# Nanobody edits at the helical face of a Brevundimonas KTSC domain

A methionine projects from a helix of the target, a KTSC domain-containing protein from Brevundimonas, at a site that continues across a second helix to a loop arginine. Variants of a nanobody (VHH) against this site were each compared with the running best. All structures and binding effects came from computation, and none was measured.

Target sequence: MPSSVIRGFSYDEPKRRLRITFVSGDVYDYLDVPPMIFDGLRVAQSKGGFFASHIRERFTFERVSIALP

Starting nanobody: QVQLQESGGGLVQAGGSLRLTCALSERTVRIDIMGWFRQPPGKEREFVASLSWTDGIAHYTDSVKGRFTISRDNAENTLYLQMNSLKTEDTAVYYCAALVRSRSDKNKLYEYWGQGTQVTVSS

A model of the two together, with the target as the first chain:
Amino acid sequence: MPSSVIRGFSYDEPKRRLRITFVSGDVYDYLDVPPMIFDGLRVAQSKGGFFASHIRERFTFERVSIALP
Amino acid sequence: QVQLQESGGGLVQAGGSLRLTCALSERTVRIDIMGWFRQPPGKEREFVASLSWTDGIAHYTDSVKGRFTISRDNAENTLYLQMNSLKTEDTAVYYCAALVRSRSDKNKLYEYWGQGTQVTVSS
């Protein structure tokens, strides 16, 4: 289960793919995420709180393999 | 077919209050998240508030926190936005949005938007 503390995120709107990097170093791609969810996350005062209530366990996701040096 | 209908907009003096209502037309759908967005004159649509249907947790943009309250009537598939202490900068078209869970694939959500209701706050 990914940490709720978010280091960063990016969104590929044409693909509706939301990539979240957690402070743990884990990276997850959330799939079929509507732009309205990204808009909320972008402006939320608590990114981790928004993730926990509005994203976690609501969208299909893939763990991203991080390329080693 | 799912449709969202906003109501409750209008003209109000600064410091006043309005209550927006958003009704979802389908009674048997599984609402996951509903929320409010607004488009001020000459600006892009922006997030205002959202409510998770499953845990009841709300989120607000900073400029409305403490003044606006999002709530629901689960039995009626209805979302509310109570707007207090209104300011001229709250003038916008307010849109209701919903994420509704697919009946055939529970991992898929569909998004729906209302047509909008005008809120005008005069000084």

Numbering is sequential along each chain, not by an antibody scheme. Target residues are marked as such; all others belong to the nanobody.

Initially, framework residues F37 and W113 and CDR3 residues A97 and L99 surrounded that methionine, target M36. CDR2 lay against target S53 and H54, while D32 in CDR1 paired with target R58.

## D32S, S52G, A98G and E111N

Computed binding went down with D32S, S52G, A98G and E111N. D32 (CDR1) and E111 (CDR3) had formed salt bridges with target R58 and R16, S52 (CDR2) had hydrogen-bonded to target R58, and A98 (CDR3) had grazed target M36. No reliable pose emerged. Lost charge pairing and added glycine flexibility were both plausible causes, and the starting design was kept.

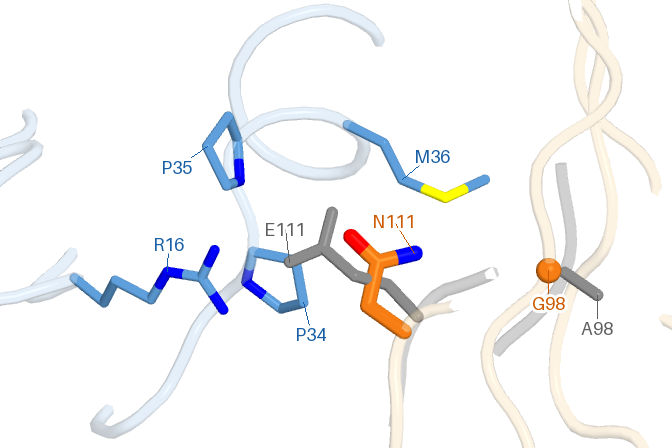
E111N and A98G near target R16 and M36, with old side chains in gray, new ones in orange and target residues in blue. Only one of the repeated predictions is pictured each time, with dashes for its possible hydrogen bonds; the discussion ignores those that don't recur across predictions.

## S52D, A98P, L99F and E111D

The variant carrying S52D, A98P, L99F and E111D ranked far worse and could not be placed confidently. L99 had rested on target P34, M36 and I37, a nonpolar patch well suited to leucine. Proline may have distorted the neighboring CDR3 backbone, and the shorter D111 may have fallen short of target R16.

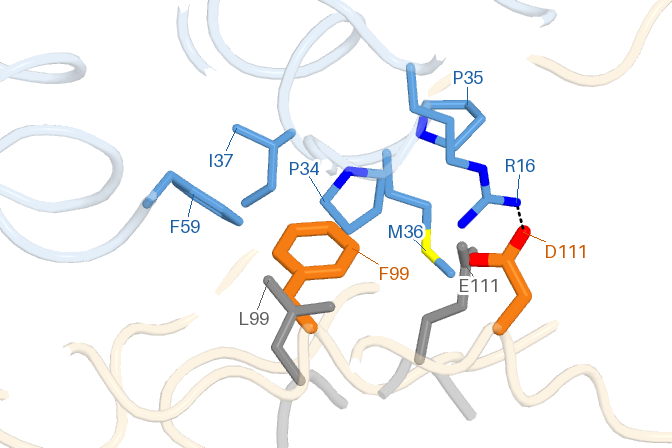
L99F and E111D near target R16, P34, M36 and I37.

## S50P, L99R and E111D

Together, S50P, L99R and E111D were predicted to impair binding severely, and the pose was uncertain. Proline removed the CDR2 hydroxyl that had bonded to target H54, arginine brought charge to the nonpolar patch, and the partner of target R16 was again shortened. Any of these could have contributed.

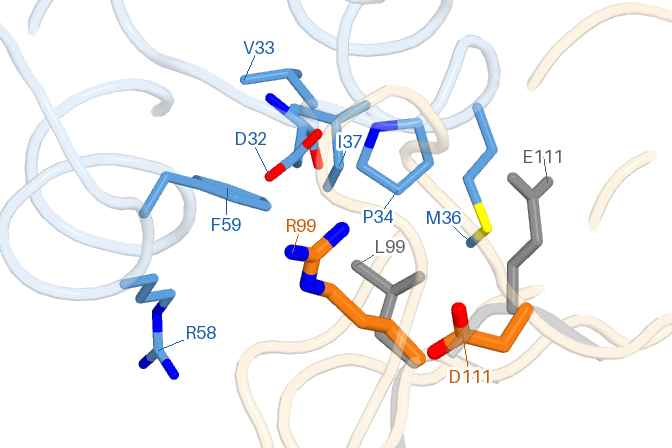
L99R and E111D, overlaid on the earlier pose, near target P34, M36 and I37.

## I57Y, H59Y, L99R and L109E

With I57Y, H59Y, L99R and L109E, the design ranked worse and lacked a dependable pose. In CDR2, I57 had touched target S53, while H59 had hydrogen-bonded to it and lain against target G49, F50 and H54. Tyrosines may have crowded this helix. In CDR3, charges replaced leucines that had covered the nonpolar patch and target F59.

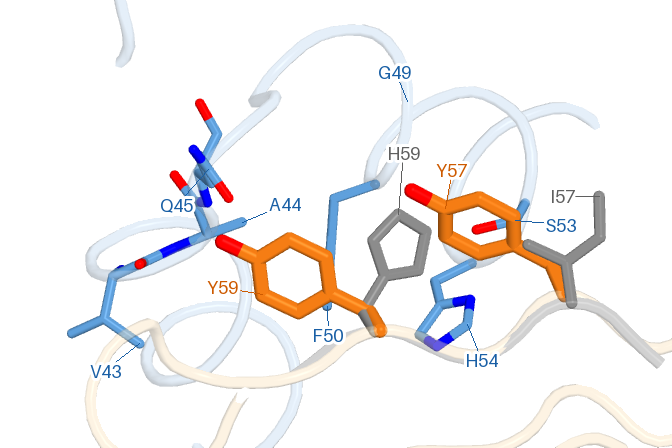
H59Y and I57Y, overlaid on the earlier pose, near target G49, F50, S53 and H54.

## D32E, I33T, S50D and A98M

Combining D32E, I33T, S50D and A98M lowered computed binding and left the pose unresolved. I33 in CDR1 had packed against target H54 and R58, and threonine offered less nonpolar surface. Aspartate at 50 may also have been costly to bury beside target H54. The longer side chains at 32 and 98 could not be judged separately.

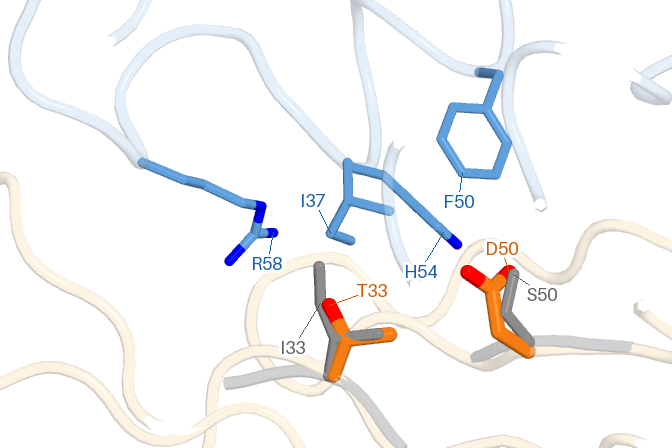
I33T and S50D, overlaid on the earlier pose, near target H54 and R58.

## D55S and H59M

The CDR2 edits D55S and H59M were predicted to impair binding. No trustworthy pose was obtained. D55 had only brushed target S53, so the likelier cause was H59M, since methionine cannot reproduce the flat ring of histidine or its hydrogen bond to that serine.

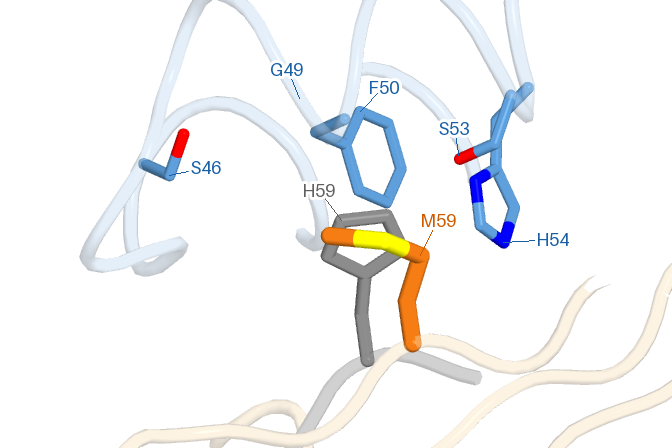
H59M near target G49, F50, S53 and H54.

## D32E, S52T and I57V

Computed binding went up with D32E, S52T and I57V, and this variant became the running best. E32 kept the salt bridge to target R58, and V57 still touched target S53. T52 traded the serine's hydrogen bond to target R58 for packing against target S53, H54 and R58.

T54 also lost its hydrogen bond to target R58, while R101 no longer sat close to that like charge. Better packing and less repulsion may have outweighed the lost bonds, though no edit was isolated.

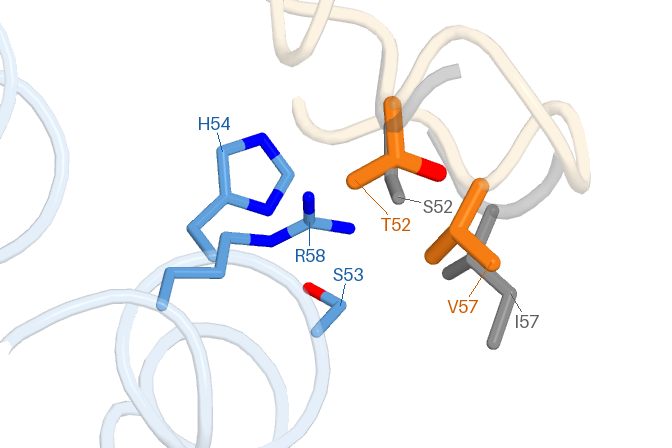
S52T and I57V near target S53, H54 and R58.

## S50T, L51F and T52N

The adjacent CDR2 edits S50T, L51F and T52N ranked far worse. T50 retained the hydrogen bond to target H54 and packed against it, and F51, like the leucine, scarcely reached that residue. N52 bonded to the backbone of target S53 but gave up the threonine's packing, apparently a poor exchange, although extra bulk at 50 or 51 may also have mattered.

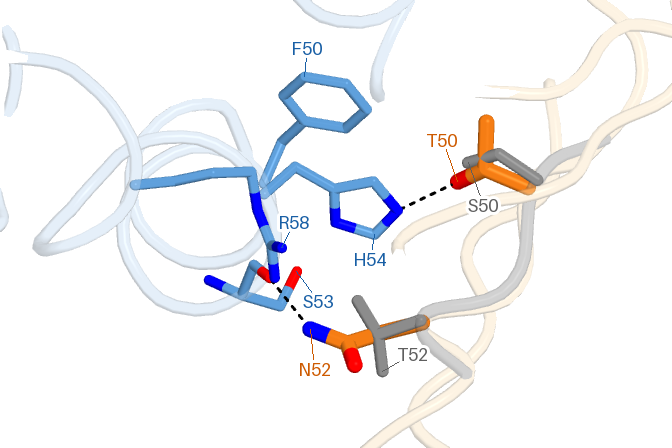
T52N and S50T near target S53, H54 and R58.

## V29D, R30G, N107A and L109M

The set V29D, R30G, N107A and L109M was predicted to improve binding and was carried forward. CDR1 positions 29 and 30 made no lasting target contact before or after. In CDR3, A107 came just within reach of target T60, and M109 extended the leucine's contact with target F59 to include target R58. E111 gained packing against target P34.

Flexible methionine may have fitted this edge better, but reduced positive charge in CDR1, near an arginine-bearing site, was another possible cause.

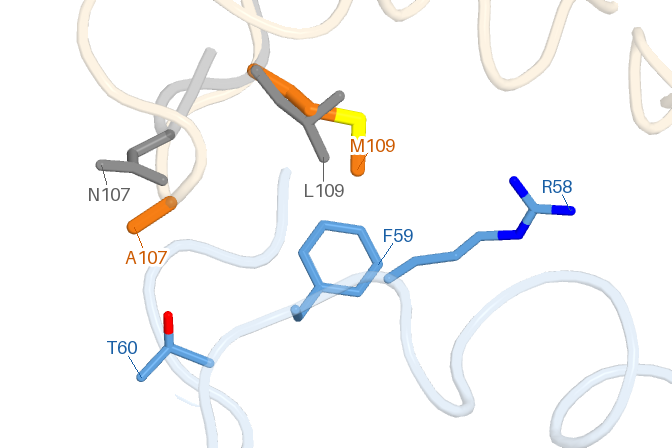
L109M and N107A near target R58, F59 and T60.

## L51Q, V57L and L99F

Computed binding fell sharply with L51Q, V57L and L99F. Q51 stayed marginal to target H54, L57 still met target S53, and F99 contacted target P34, M36 and I37 as leucine had. These contacts did not explain the loss. A polar residue at the probably inward-facing position 51, or an ill-fitting ring at 99, may have been responsible.

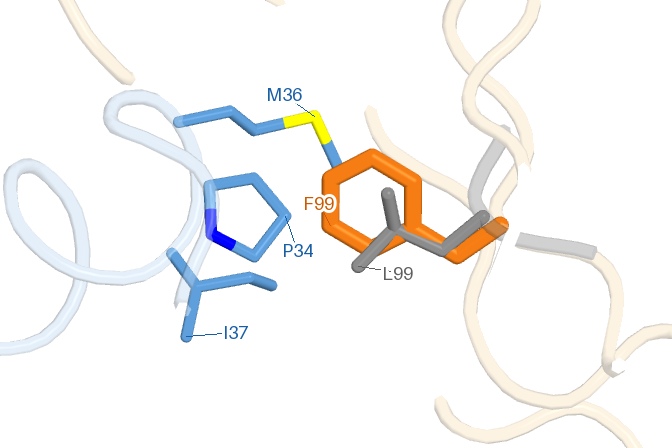
L99F near target P34, M36 and I37.

## E32D, S50W, L51Y and L99D

A variant with E32D, S50W, L51Y and L99D ranked far worse and gave no credible pose. It shortened the partner of target R58, put large aromatics where S50 and L51 had approached target H54, and set a carboxylate against the nonpolar patch. Crowding and charge burial were both likely penalties.

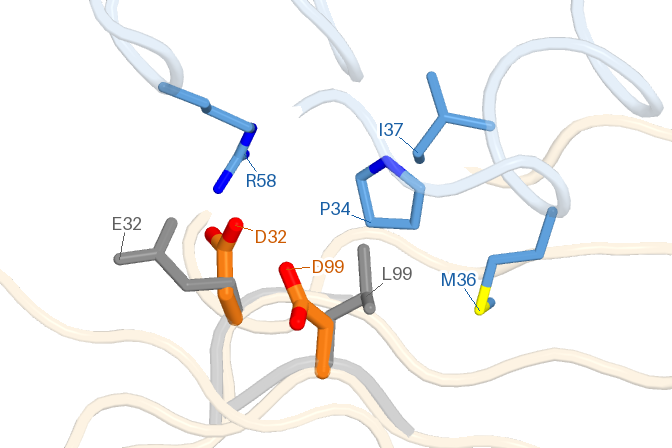
L99D and E32D, overlaid on the earlier pose, near target P34, M36, I37 and R58.

## T54S and V100R

T54S in CDR2 and V100R in CDR3 raised computed binding, giving a new running best. Neither position held a steady target contact before or after, so the effect appeared indirect, perhaps through loop shape.

K108 gained packing against target D32. E111 lost its salt bridge with target R16 but packed against target M36 and hydrogen-bonded to its backbone. Near the start of a helix, backbone NH groups are often free to bind a carboxylate. Contacts of T52 with target H54 and of M109 with target R58 also disappeared.

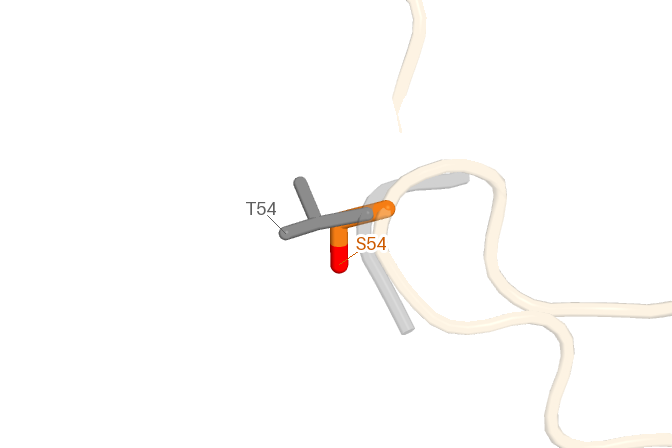
T54S, with no target residue close enough to be drawn.

## E32S, I33F, H59S and E111V

A large drop in computed binding followed E32S, I33F, H59S and E111V, and no pose was well supported. The edits removed the charge paired with target R58, the ring bonded to target S53 and the backbone of target G49, and the carboxylate beside target M36. They also enlarged the residue against target H54. The damage could not be apportioned.

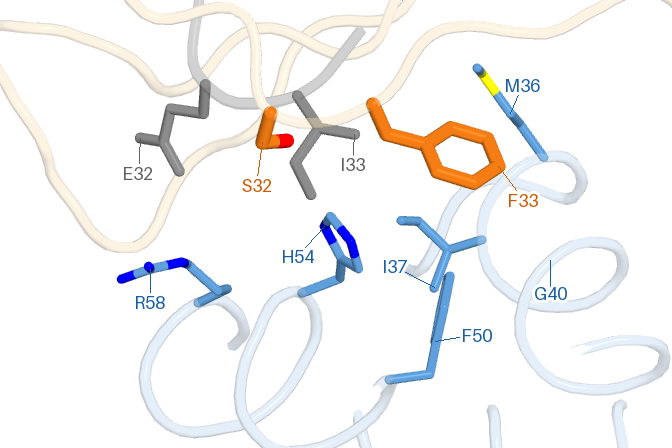
I33F and E32S near target F50, H54 and R58.

## T52S and Y110P

The pair T52S and Y110P ranked worse. S52 recovered its hydrogen bond to target R58 in place of packing against target S53, and CDR3 position 110 remained without a stable contact. E111 again paired with target R16 and H59 touched target H54, but W113 lost its packing on target M36, as did K65 on target Q45. The restored polar contacts did not compensate, and proline may have reshaped CDR3.

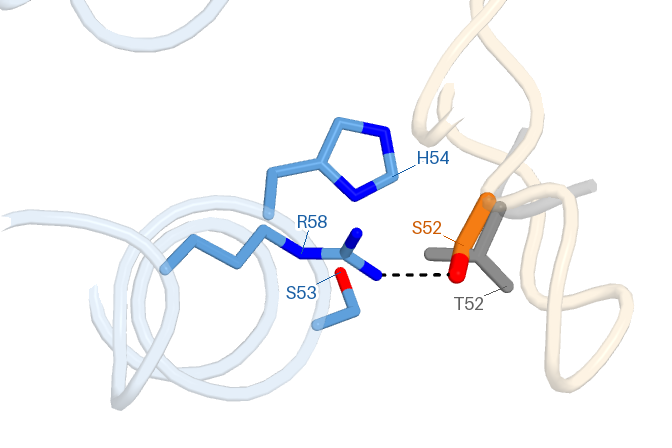
T52S near target S53, H54 and R58.

## I33Y and S50T

I33Y with S50T was predicted to weaken binding greatly, and the model found no convincing pose. Both original residues had contacted target H54, and I33 also target R58. Enlarging both may have overfilled the space around the histidine.

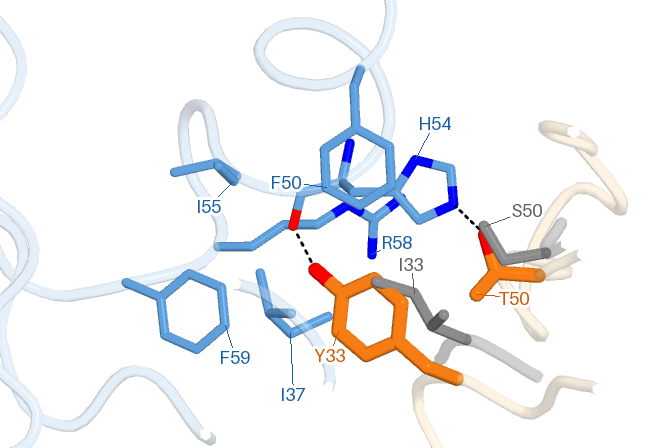
I33Y and S50T near target F50, H54 and R58.

## E32D and T52I

The design ranked far worse after E32D and T52I, with no secure placement. Aspartate at 32 had reached target R58 in the starting design, so its shorter length was not an obvious explanation. Isoleucine, larger than threonine and lacking its hydroxyl, may have fitted poorly against target S53.

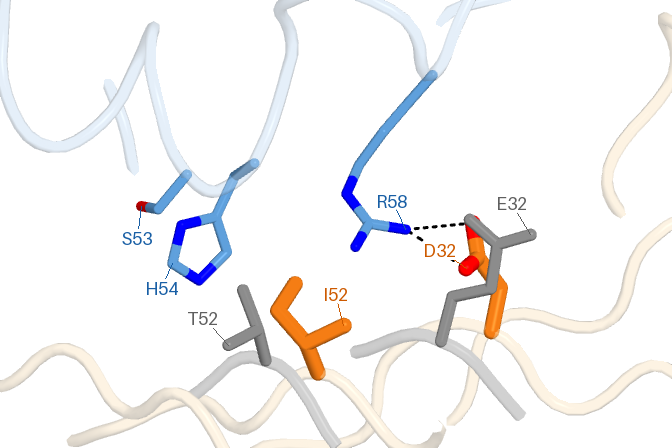
T52I and E32D near target S53, H54 and R58.

## S50T and L99F

Computed binding went down with S50T and L99F. T50 kept the hydrogen bond to target H54, whereas F99 touched target P34 and I37 but no longer M36. Elsewhere, E32, I33 and T52 gained packing, but T52 left target S53, F47 left target V43, and H59 lost its backbone bond to target G49. The larger side chains seemed to disturb the fit across both helices.

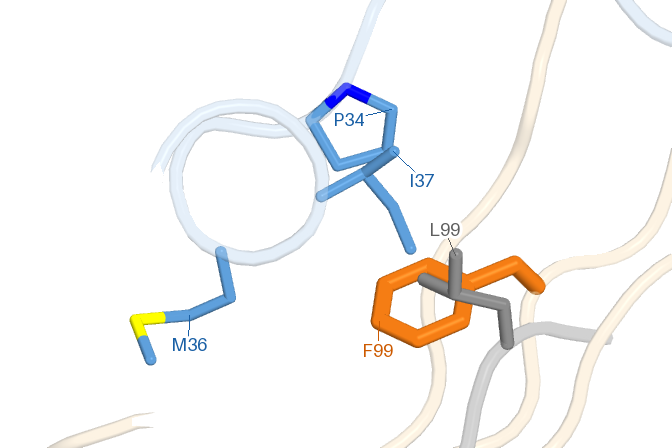
L99F near target P34, M36 and I37.

## S50A and A97M

S50A and A97M, the latter at the base of CDR3, ranked far worse. The pose shifted: A50 lost the hydrogen bond to target H54 and met target M36, which M97 still contacted. I33 moved from target R58 to M36, F47 from target G40 to D39, and T52 from target S53 to H54. Methionine at 97 may have taken space that target M36 needed, although the missing hydroxyl could also have loosened the pose.

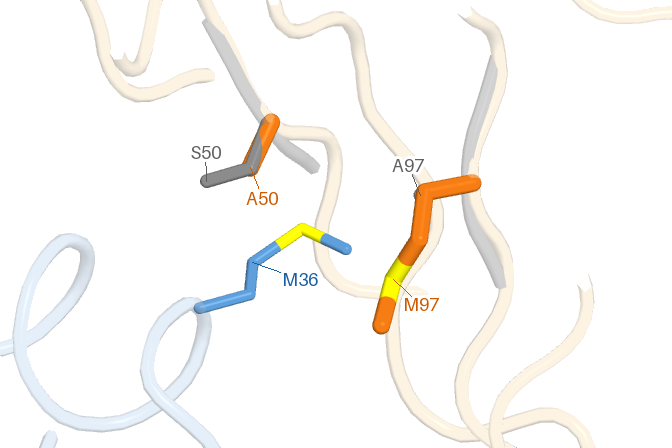
S50A and A97M near target M36, with the old binder overlaid on the new pose.

## The final design

The best design overall carried V29D, R30G, D32E, S52T, T54S, I57V, V100R, N107A and L109M. It ranked far better than the start, and its predicted interface was moderately confident.

Final nanobody: QVQLQESGGGLVQAGGSLRLTCALSERTDGIEIMGWFRQPPGKEREFVASLTWSDGVAHYTDSVKGRFTISRDNAENTLYLQMNSLKTEDTAVYYCAALRRSRSDKAKMYEYWGQGTQVTVSS

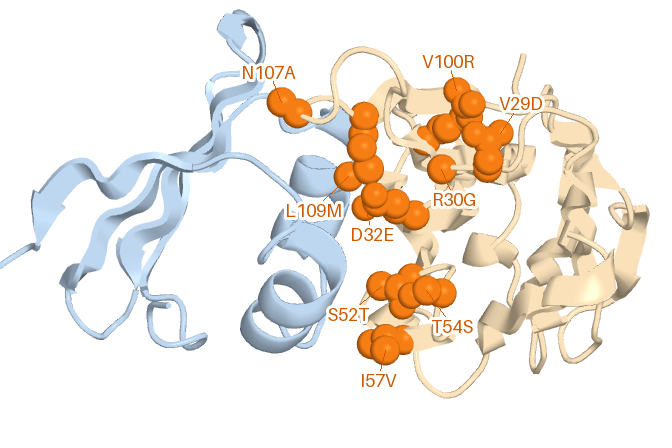
The final complex, with the target in pale blue, the nanobody in pale orange and side chains that differ from the start as orange spheres.

## What the predictions favor at this site

The predictions favored a nonpolar enclosure for target M36, formed by aromatic F37 and W113, small A97 and aliphatic L99, with E111 bonding to the target backbone. Framework F47 covered target G40, V43 and F50, while Y60, D62 and K65 hydrogen-bonded to target Q45.

Along the helix carrying target S53 and H54, the preferred residues were compact: I33, a small hydroxyl at 50, T52, V57 and a hydrogen-bonding histidine at 59. At the adjoining loop, the best design used acidic E32 against target R58, R101 against that residue's backbone, and nonpolar M109 against target F59.

Because edits came in groups, these preferences remain inferences. The predictions argued against aromatic or charged residues at 99, added bulk at 33, 50 or 97, replacement of H59, and proline in CDR3. They favored keeping the close fit around target M36 and H54, even at the expense of an individual hydrogen bond or salt bridge elsewhere.